# Nanobody substitutions against a Pseudomonas DUF1652 protein

The target is a DUF1652 domain-containing protein from an unclassified Pseudomonas.

Target sequence: MFLSALELRNIIESSFLPKRCQCTLSPELSMTVKVYADSQTDNLDLFVTGIDASGLNGCREINELVAQLRTRQHQPHPMDFQPQPRMSKAL

Starting nanobody, numbered sequentially along the chain: QVQLVESGGGLVQAGGSLRLSCAASGSLFRFFTMGWYRQAPGKQRELVAAIGSLGRTTYADSVKGRFTLSRDNAKNTVYLQMNSLKPEDTAVYYCNVLNSDDYWGQGTQVTVSS

Here is the predicted structure of the unmutated complex.
């Protein structure tokens, strides 16, 4: 076992400071990552669900995931797999 | 826009085979658990098979031994090989990220005649 659920969540959430990030894991190790646009609203910069945390078996995999999440965070794009994320989707 | 495109459905006689494909866009595909679901008329959508990021598969009891799920992360694609098809397998088949409730494509129709 590479990291505990708490350690993995802390690493992911810390990767987006100073923005607020909420990382949750289900008992089946399905990960959801939310990054908020600012501290005063619930507007999301990033909302990704369905990440398989059981595949995050090393620092390389975690670093690659964070890099891809940051790339998506900074792209203006419509819906991914989330047809109605609160504010991160629309044109 | 990220999309999932299902294909490979059709009409087939009982005992036959079909291979479904799901092509995805986006750089996070290899990190997702992907699932195939099906919905017959008048029924709720049900999970048929799922494949994790490392290739581990799970199957509904009704399809074990007949269906095989695989993925090709270089092509952002999952494949569902369906063998020994039965009339009760008739449904619209959808792919999605496992446990995502919010986005569904049009699916691909599978019709198995007896």

All structures and binding changes here are computer predictions, not laboratory measurements.

## Step 1: S53T

Q: The binder's S53, in CDR2, rests against target D52 and hydrogen-bonds to it, including through the backbone. True or false: S53T is predicted to favor binding.

A: False; it is predicted to disfavor binding strongly, so the starting design remains the parent. No reliable pose emerges. Threonine keeps the hydroxyl, but its extra methyl may crowd D52 or misalign the hydrogen bonds.

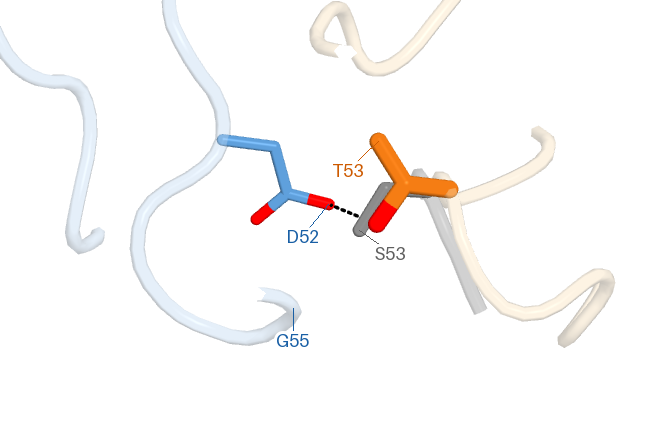
S53T near target D52 and G55, with the old side chain gray, the new one orange and target residues blue. Throughout, dashed lines are the polar contacts of just the one model drawn; some don't hold up in repeat predictions, and the text doesn't count them.

## Step 2: L28I+S100N

Q: Binder L28, in CDR1, nestles among target V48, Q68, L69 and R72, while S100, in CDR3, grazes target T49. How would predicted binding shift with L28I+S100N?

A: It is expected to weaken sharply, and the parent stays. The model cannot place the variant with confidence. Isoleucine branches closer to the backbone and may fit leucine's niche poorly, though S100N could also be responsible.

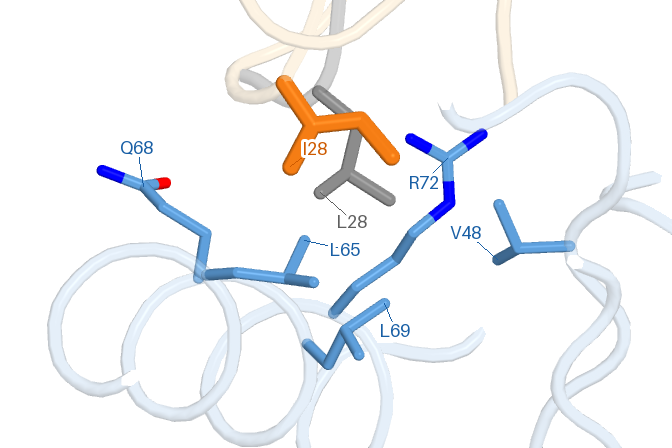
L28I with target V48, L65, Q68, L69 and R72.

## Step 3: F31Y

Q: Binder F31, in CDR1, lies against target L56, E64 and L65, and its backbone hydrogen-bonds to that of target D52. True or false: F31Y is predicted to make a weaker binder.

A: True, it is modelled as much weaker and is dropped. The pose becomes uncertain. Tyrosine adds only a hydroxyl, which suggests that this largely hydrophobic pocket has no room or no bonding partner for one.

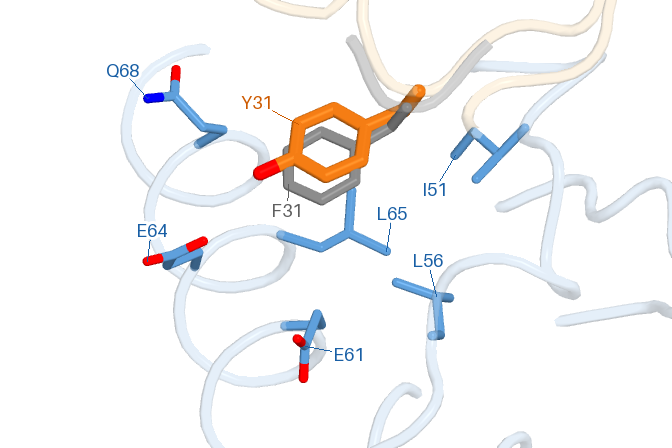
F31Y with target I51, L56, E61, E64, L65 and Q68.

## Step 4: R30F

Q: Binder R30, in CDR1, forms a salt bridge with target E64. Is R30F expected to weaken binding?

A: Yes, greatly, so the parent is kept. No dependable binding arrangement is found. Phenylalanine cannot pair with a carboxylate, and a greasy ring is probably a poor neighbor for this acidic spot on the target's helix.

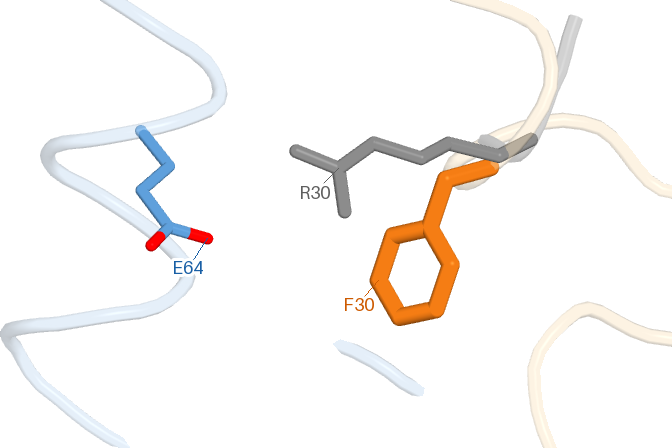
R30F beside target E64.

## Step 5: D101G

Q: Binder D101, in CDR3, has no lasting contact with the target. Does D101G send predicted binding up, down or leave it flat?

A: Up, and this variant becomes the parent. G101 makes no lasting contact either, so contacts do not explain the gain. Removing a charge or loosening the loop might help indirectly.

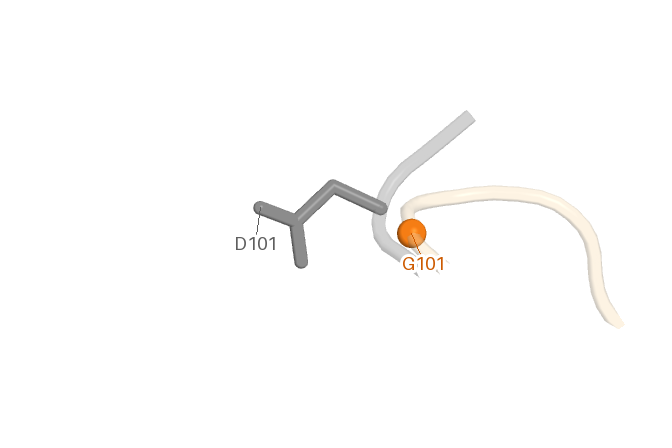
D101G, with no target residue close enough to be drawn.

## Step 6: F31Y+Y103I

Q: Binder F31 occupies its pocket at target L56, E64 and L65, and Y103, in CDR3, leans on target P83. Is F31Y+Y103I worth synthesizing, judging by its predicted binding?

A: No, it is predicted to bind far worse, and the parent stands. The complex cannot be modelled reliably. F31Y was damaging alone in step 3, so this says little about Y103I beyond its failure to compensate.

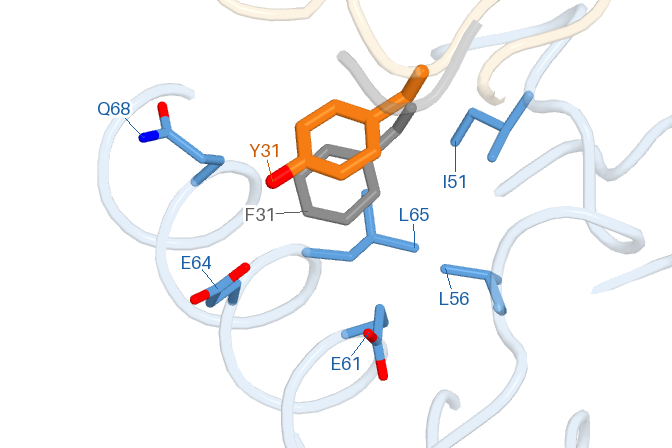
F31Y amid target I51, L56, E61, E64, L65 and Q68.

## Step 7: L28F+S100T

Q: Binder L28 sits against target V48, Q68, L69 and R72, and S100 brushes target T49. True or false: relative to the parent, L28F+S100T is predicted to favor binding.

A: False; modelled binding is much worse, and neither substitution is kept. There is no trustworthy pose. A rigid ring may be too bulky between the target's strand and helix, but position 100 again changes too, leaving the cause unresolved.

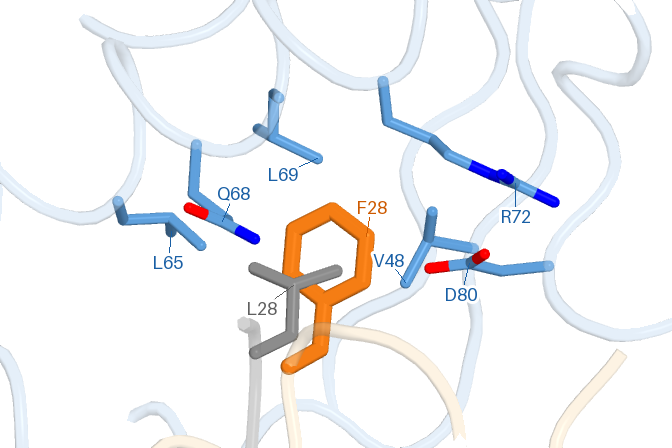
L28F with target V48, L65, Q68, L69, R72 and D80.

## Step 8: F31W

Q: Binder F31 holds its ring against target L56, E64 and L65. How would computed binding respond to F31W?

A: It is expected to fall steeply, so F31 stays. The variant finds no convincing position on the target. With the tyrosine result, this suggests that being aromatic is not enough and that the pocket closely matches phenylalanine.

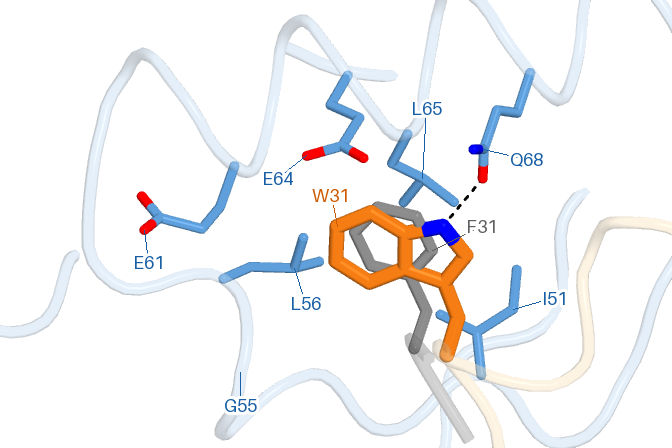
F31W with target I51, G55, L56, E61, E64, L65 and Q68.

## Step 9: F32I+Y103R

Q: Binder F32, in CDR1, covers target V48, G50 and I51, while Y103 touches target P83. True or false: F32I+Y103R is expected to make a weaker binder.

A: False, it is predicted to be stronger and becomes the parent. The pose shifts: I32 keeps G50 and I51 but loses V48, and R103 lies against Q82. A smaller hydrophobic residue may settle better on the target strand, and arginine may suit the polar loop. Neither can take the credit alone.

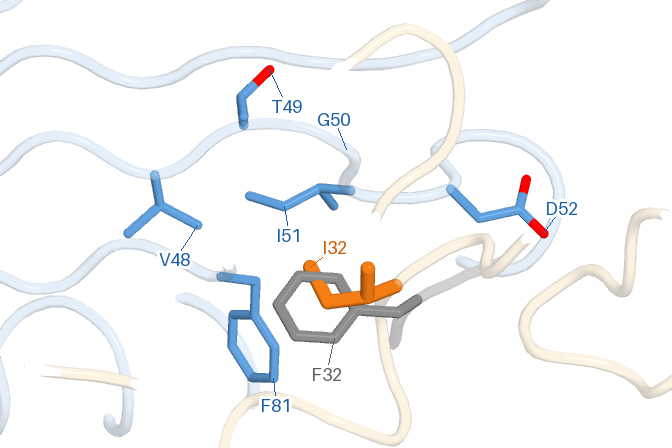
F32I with target V48, T49, G50, I51, D52 and F81.

## Step 10: I32F+R103L

Q: Binder I32 contacts target G50 and I51, and R103 contacts target Q82. Does I32F+R103L weaken predicted binding?

A: Yes, and the parent is retained. The pose moves again, with F32 regaining V48 and L103 making no stable contact. The recovered contact is not enough to carry the pair. The loss could come from the larger ring, the missing arginine or both.

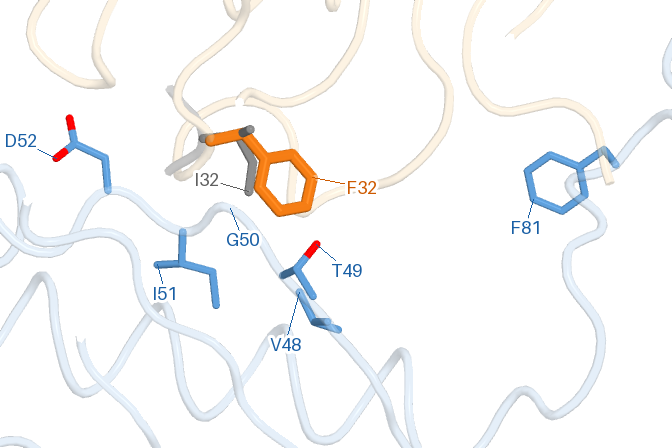
I32F with target V48, T49, G50, I51, D52 and F81.

## Step 11: F31N+N96M

Q: Binder F31 engages target D52, L56, E64 and L65, whereas N96, in CDR3, has no consistent target contact. Up, down or flat: what is predicted for binding with F31N+N96M?

A: Far down, so the parent is unchanged. No credible pose is obtained. Small, polar asparagine would probably leave the hydrophobic pocket underfilled, although N96M may contribute.

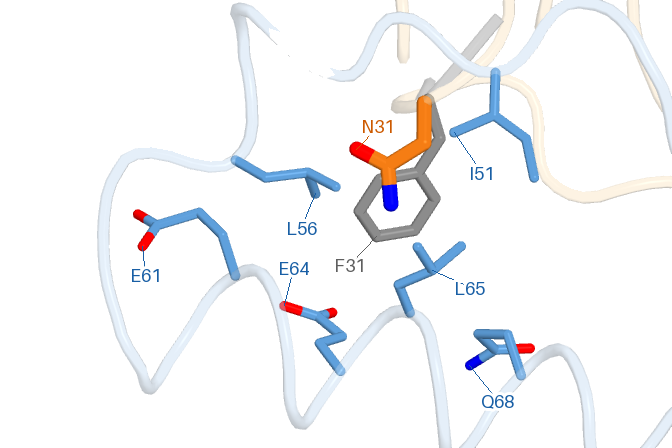
F31N, laid onto the earlier design's pose, with target I51, L56, E61, E64, L65 and Q68.

## Step 12: V97L+R103N

Q: In CDR3, binder V97 touches target G50 and R103 touches target Q82. If the goal is higher predicted affinity, is V97L+R103N worth making?

A: No, it is predicted to bind worse, and it is set aside. L97 reaches T49, G50 and F81, while N103 only skims F81, Q82 and P83. As in step 10, replacing R103 accompanies a decline, hinting that its length or charge helps. The larger leucine could also be at fault.

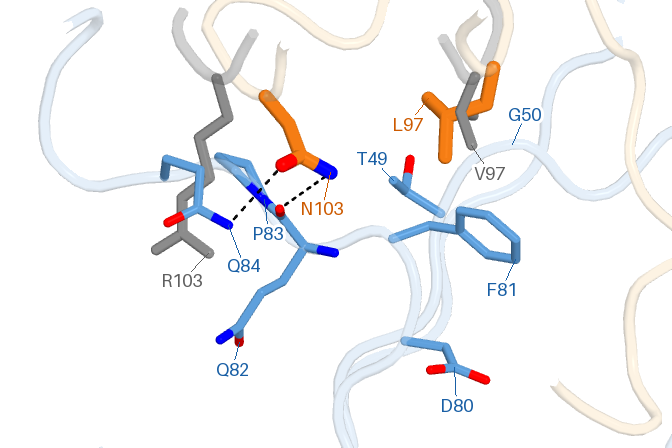
V97L+R103N with target T49, G50, D80, F81, Q82, P83 and Q84.

## Step 13: L28E

Q: In the parent, binder L28 contacts target V48, Q68 and L69. True or false: L28E should favor binding in the model.

A: False; it strongly disfavors predicted binding and is discarded. The model settles on no firm pose. Burying a carboxylate beside V48 and L69 is probably costly, even with target R72 nearby. The isoleucine and phenylalanine variants hint that shape matters here as well.

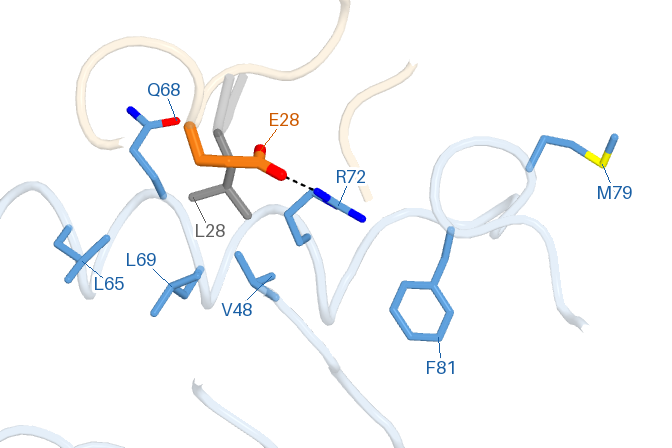
L28E with target V48, L65, Q68, L69, R72, M79 and F81.

## Step 14: G26K+F31P

Q: Binder G26, in CDR1, lightly touches target R72, and F31 combines its pocket contacts with a backbone hydrogen bond to target D52. What would G26K+F31P do to modelled binding?

A: It is expected to weaken it severely, and the parent remains. The binder's placement is unreliable. Proline removes the aromatic ring and restricts the backbone, while lysine brings positive charge near R72. Either could be harmful.

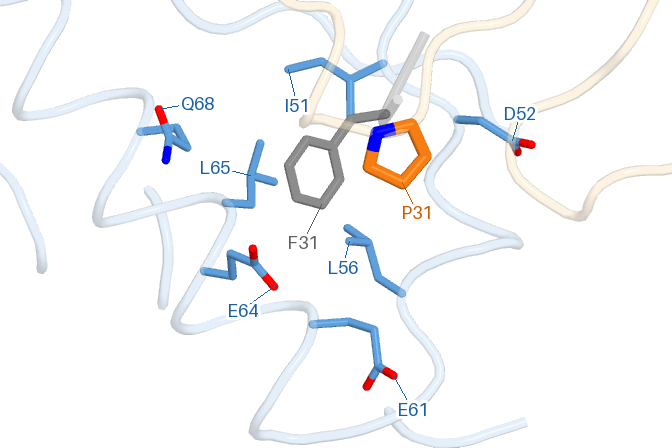
F31P, laid onto the earlier design's pose, with target I51, D52, L56, E61, E64, L65 and Q68.

## Step 15: S27R+L98K

Q: Binder S27, in CDR1, hydrogen-bonds to target Q68, and L98, in CDR3, makes glancing contact with target S30. True or false: S27R+L98K weakens predicted binding.

A: False, predicted binding strengthens, and both substitutions enter the parent. R27 lies against Q68 without the hydrogen bond, and K98 just grazes G50. Long, charged side chains may suit these edge positions, but the contacts offer little explanation and do not separate the two.

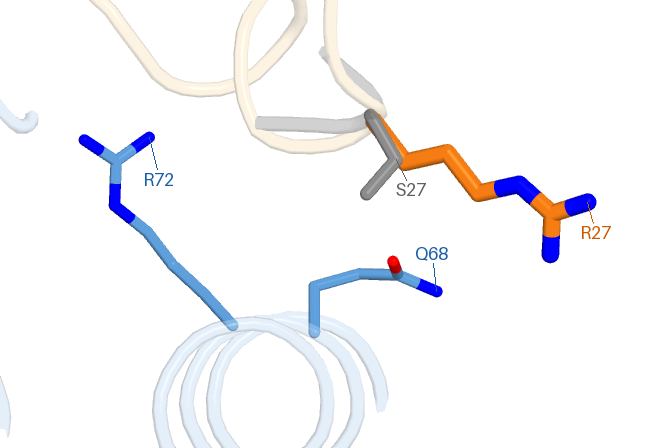
S27R with target Q68 and R72.

## Step 16: S100Y+G101D

Q: Binder S100 has only faint contact with target T49, and G101 has no persistent contact. Is S100Y+G101D expected to make a weaker binder?

A: No, it is modelled as a stronger one, which becomes the parent. Y100 lies against F47 and T49, while D101 stays clear of the target. The pose shifts, bringing binder Q3 onto F81 and binder V97 onto T49 and Q82.

The broad tyrosine ring plausibly covers strand surface that serine could not, though its effect is not isolated. The return of D101 shows that the glycine from step 5 is not needed in this setting.

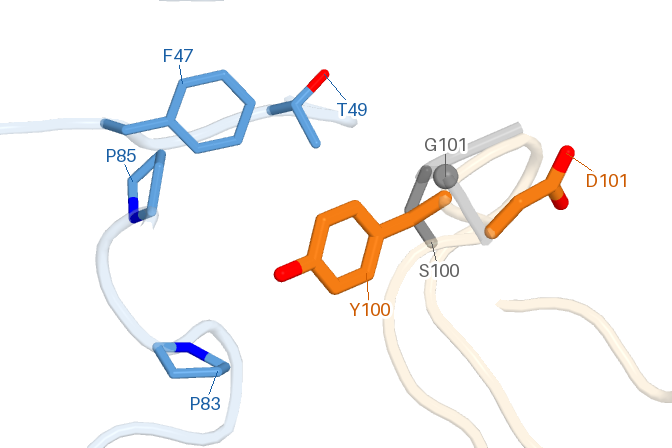
S100Y+G101D with target F47, T49, P83 and P85.

## Step 17: F29W+F31L

Q: Binder F29, in CDR1, rests against target F81, and F31 contacts target D52, L56, E64 and L65. With F29W+F31L, is predicted binding up, down or flat?

A: Down, by a wide margin, so the parent holds. No well-defined pose results. Leucine is hydrophobic but lacks the flat ring that seems to suit the pocket, and tryptophan may crowd F81. Their effects cannot be separated.

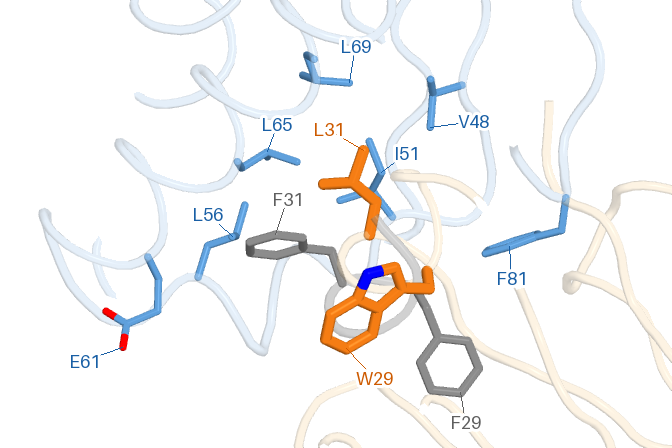
F29W+F31L, laid onto the earlier design's pose, with target V48, I51, L56, E61, L65, L69 and F81.

## The resulting design

The best design comes from step 16 and differs from the start by S27R+F32I+L98K+S100Y+Y103R. It is predicted to bind far better than the starting nanobody, with a confidently modelled interface.

Final sequence: QVQLVESGGGLVQAGGSLRLSCAASGRLFRFITMGWYRQAPGKQRELVAAIGSLGRTTYADSVKGRFTLSRDNAKNTVYLQMNSLKPEDTAVYYCNVKNYDDRWGQGTQVTVSS

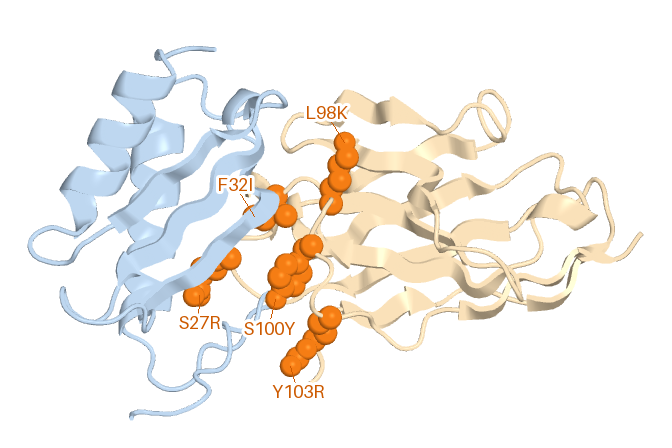
The final complex, with the target pale blue, the binder pale orange and side chains that differ from the start as orange spheres.

## What this target wants from a binder

The predictions favor a hydrophobic CDR1 of precise shape. Binder F31 fits against target L56, E64 and L65, and binder L28 against target V48, Q68, L69 and R72. Every variant altering either fared far worse, although only F31Y, F31W and L28E were tried alone.

Along the target strand, the backbones of binder T33 and F31 hydrogen-bond to G50 and D52, and a small serine at binder position 53 also bonds to D52. Binder I32 covers G50 and I51, and Y100 covers F47 and T49. Target F81 is surrounded by binder Q3, L4, A24, F29, I32 and V97, with Q3 hydrogen-bonding to the backbone of target D80 and F81.

At the edges, the predictions favor designs with binder R27 beside target Q68, R103 beside target P83, and lysine at position 98. Each arrived with a partner, so its individual value is uncertain.

The predictions argue against reshaping binder F31, charging position 28 or putting threonine at 53. They also disfavor phenylalanine in place of binder R30, even though its starting salt bridge to target E64 is not among the final contacts.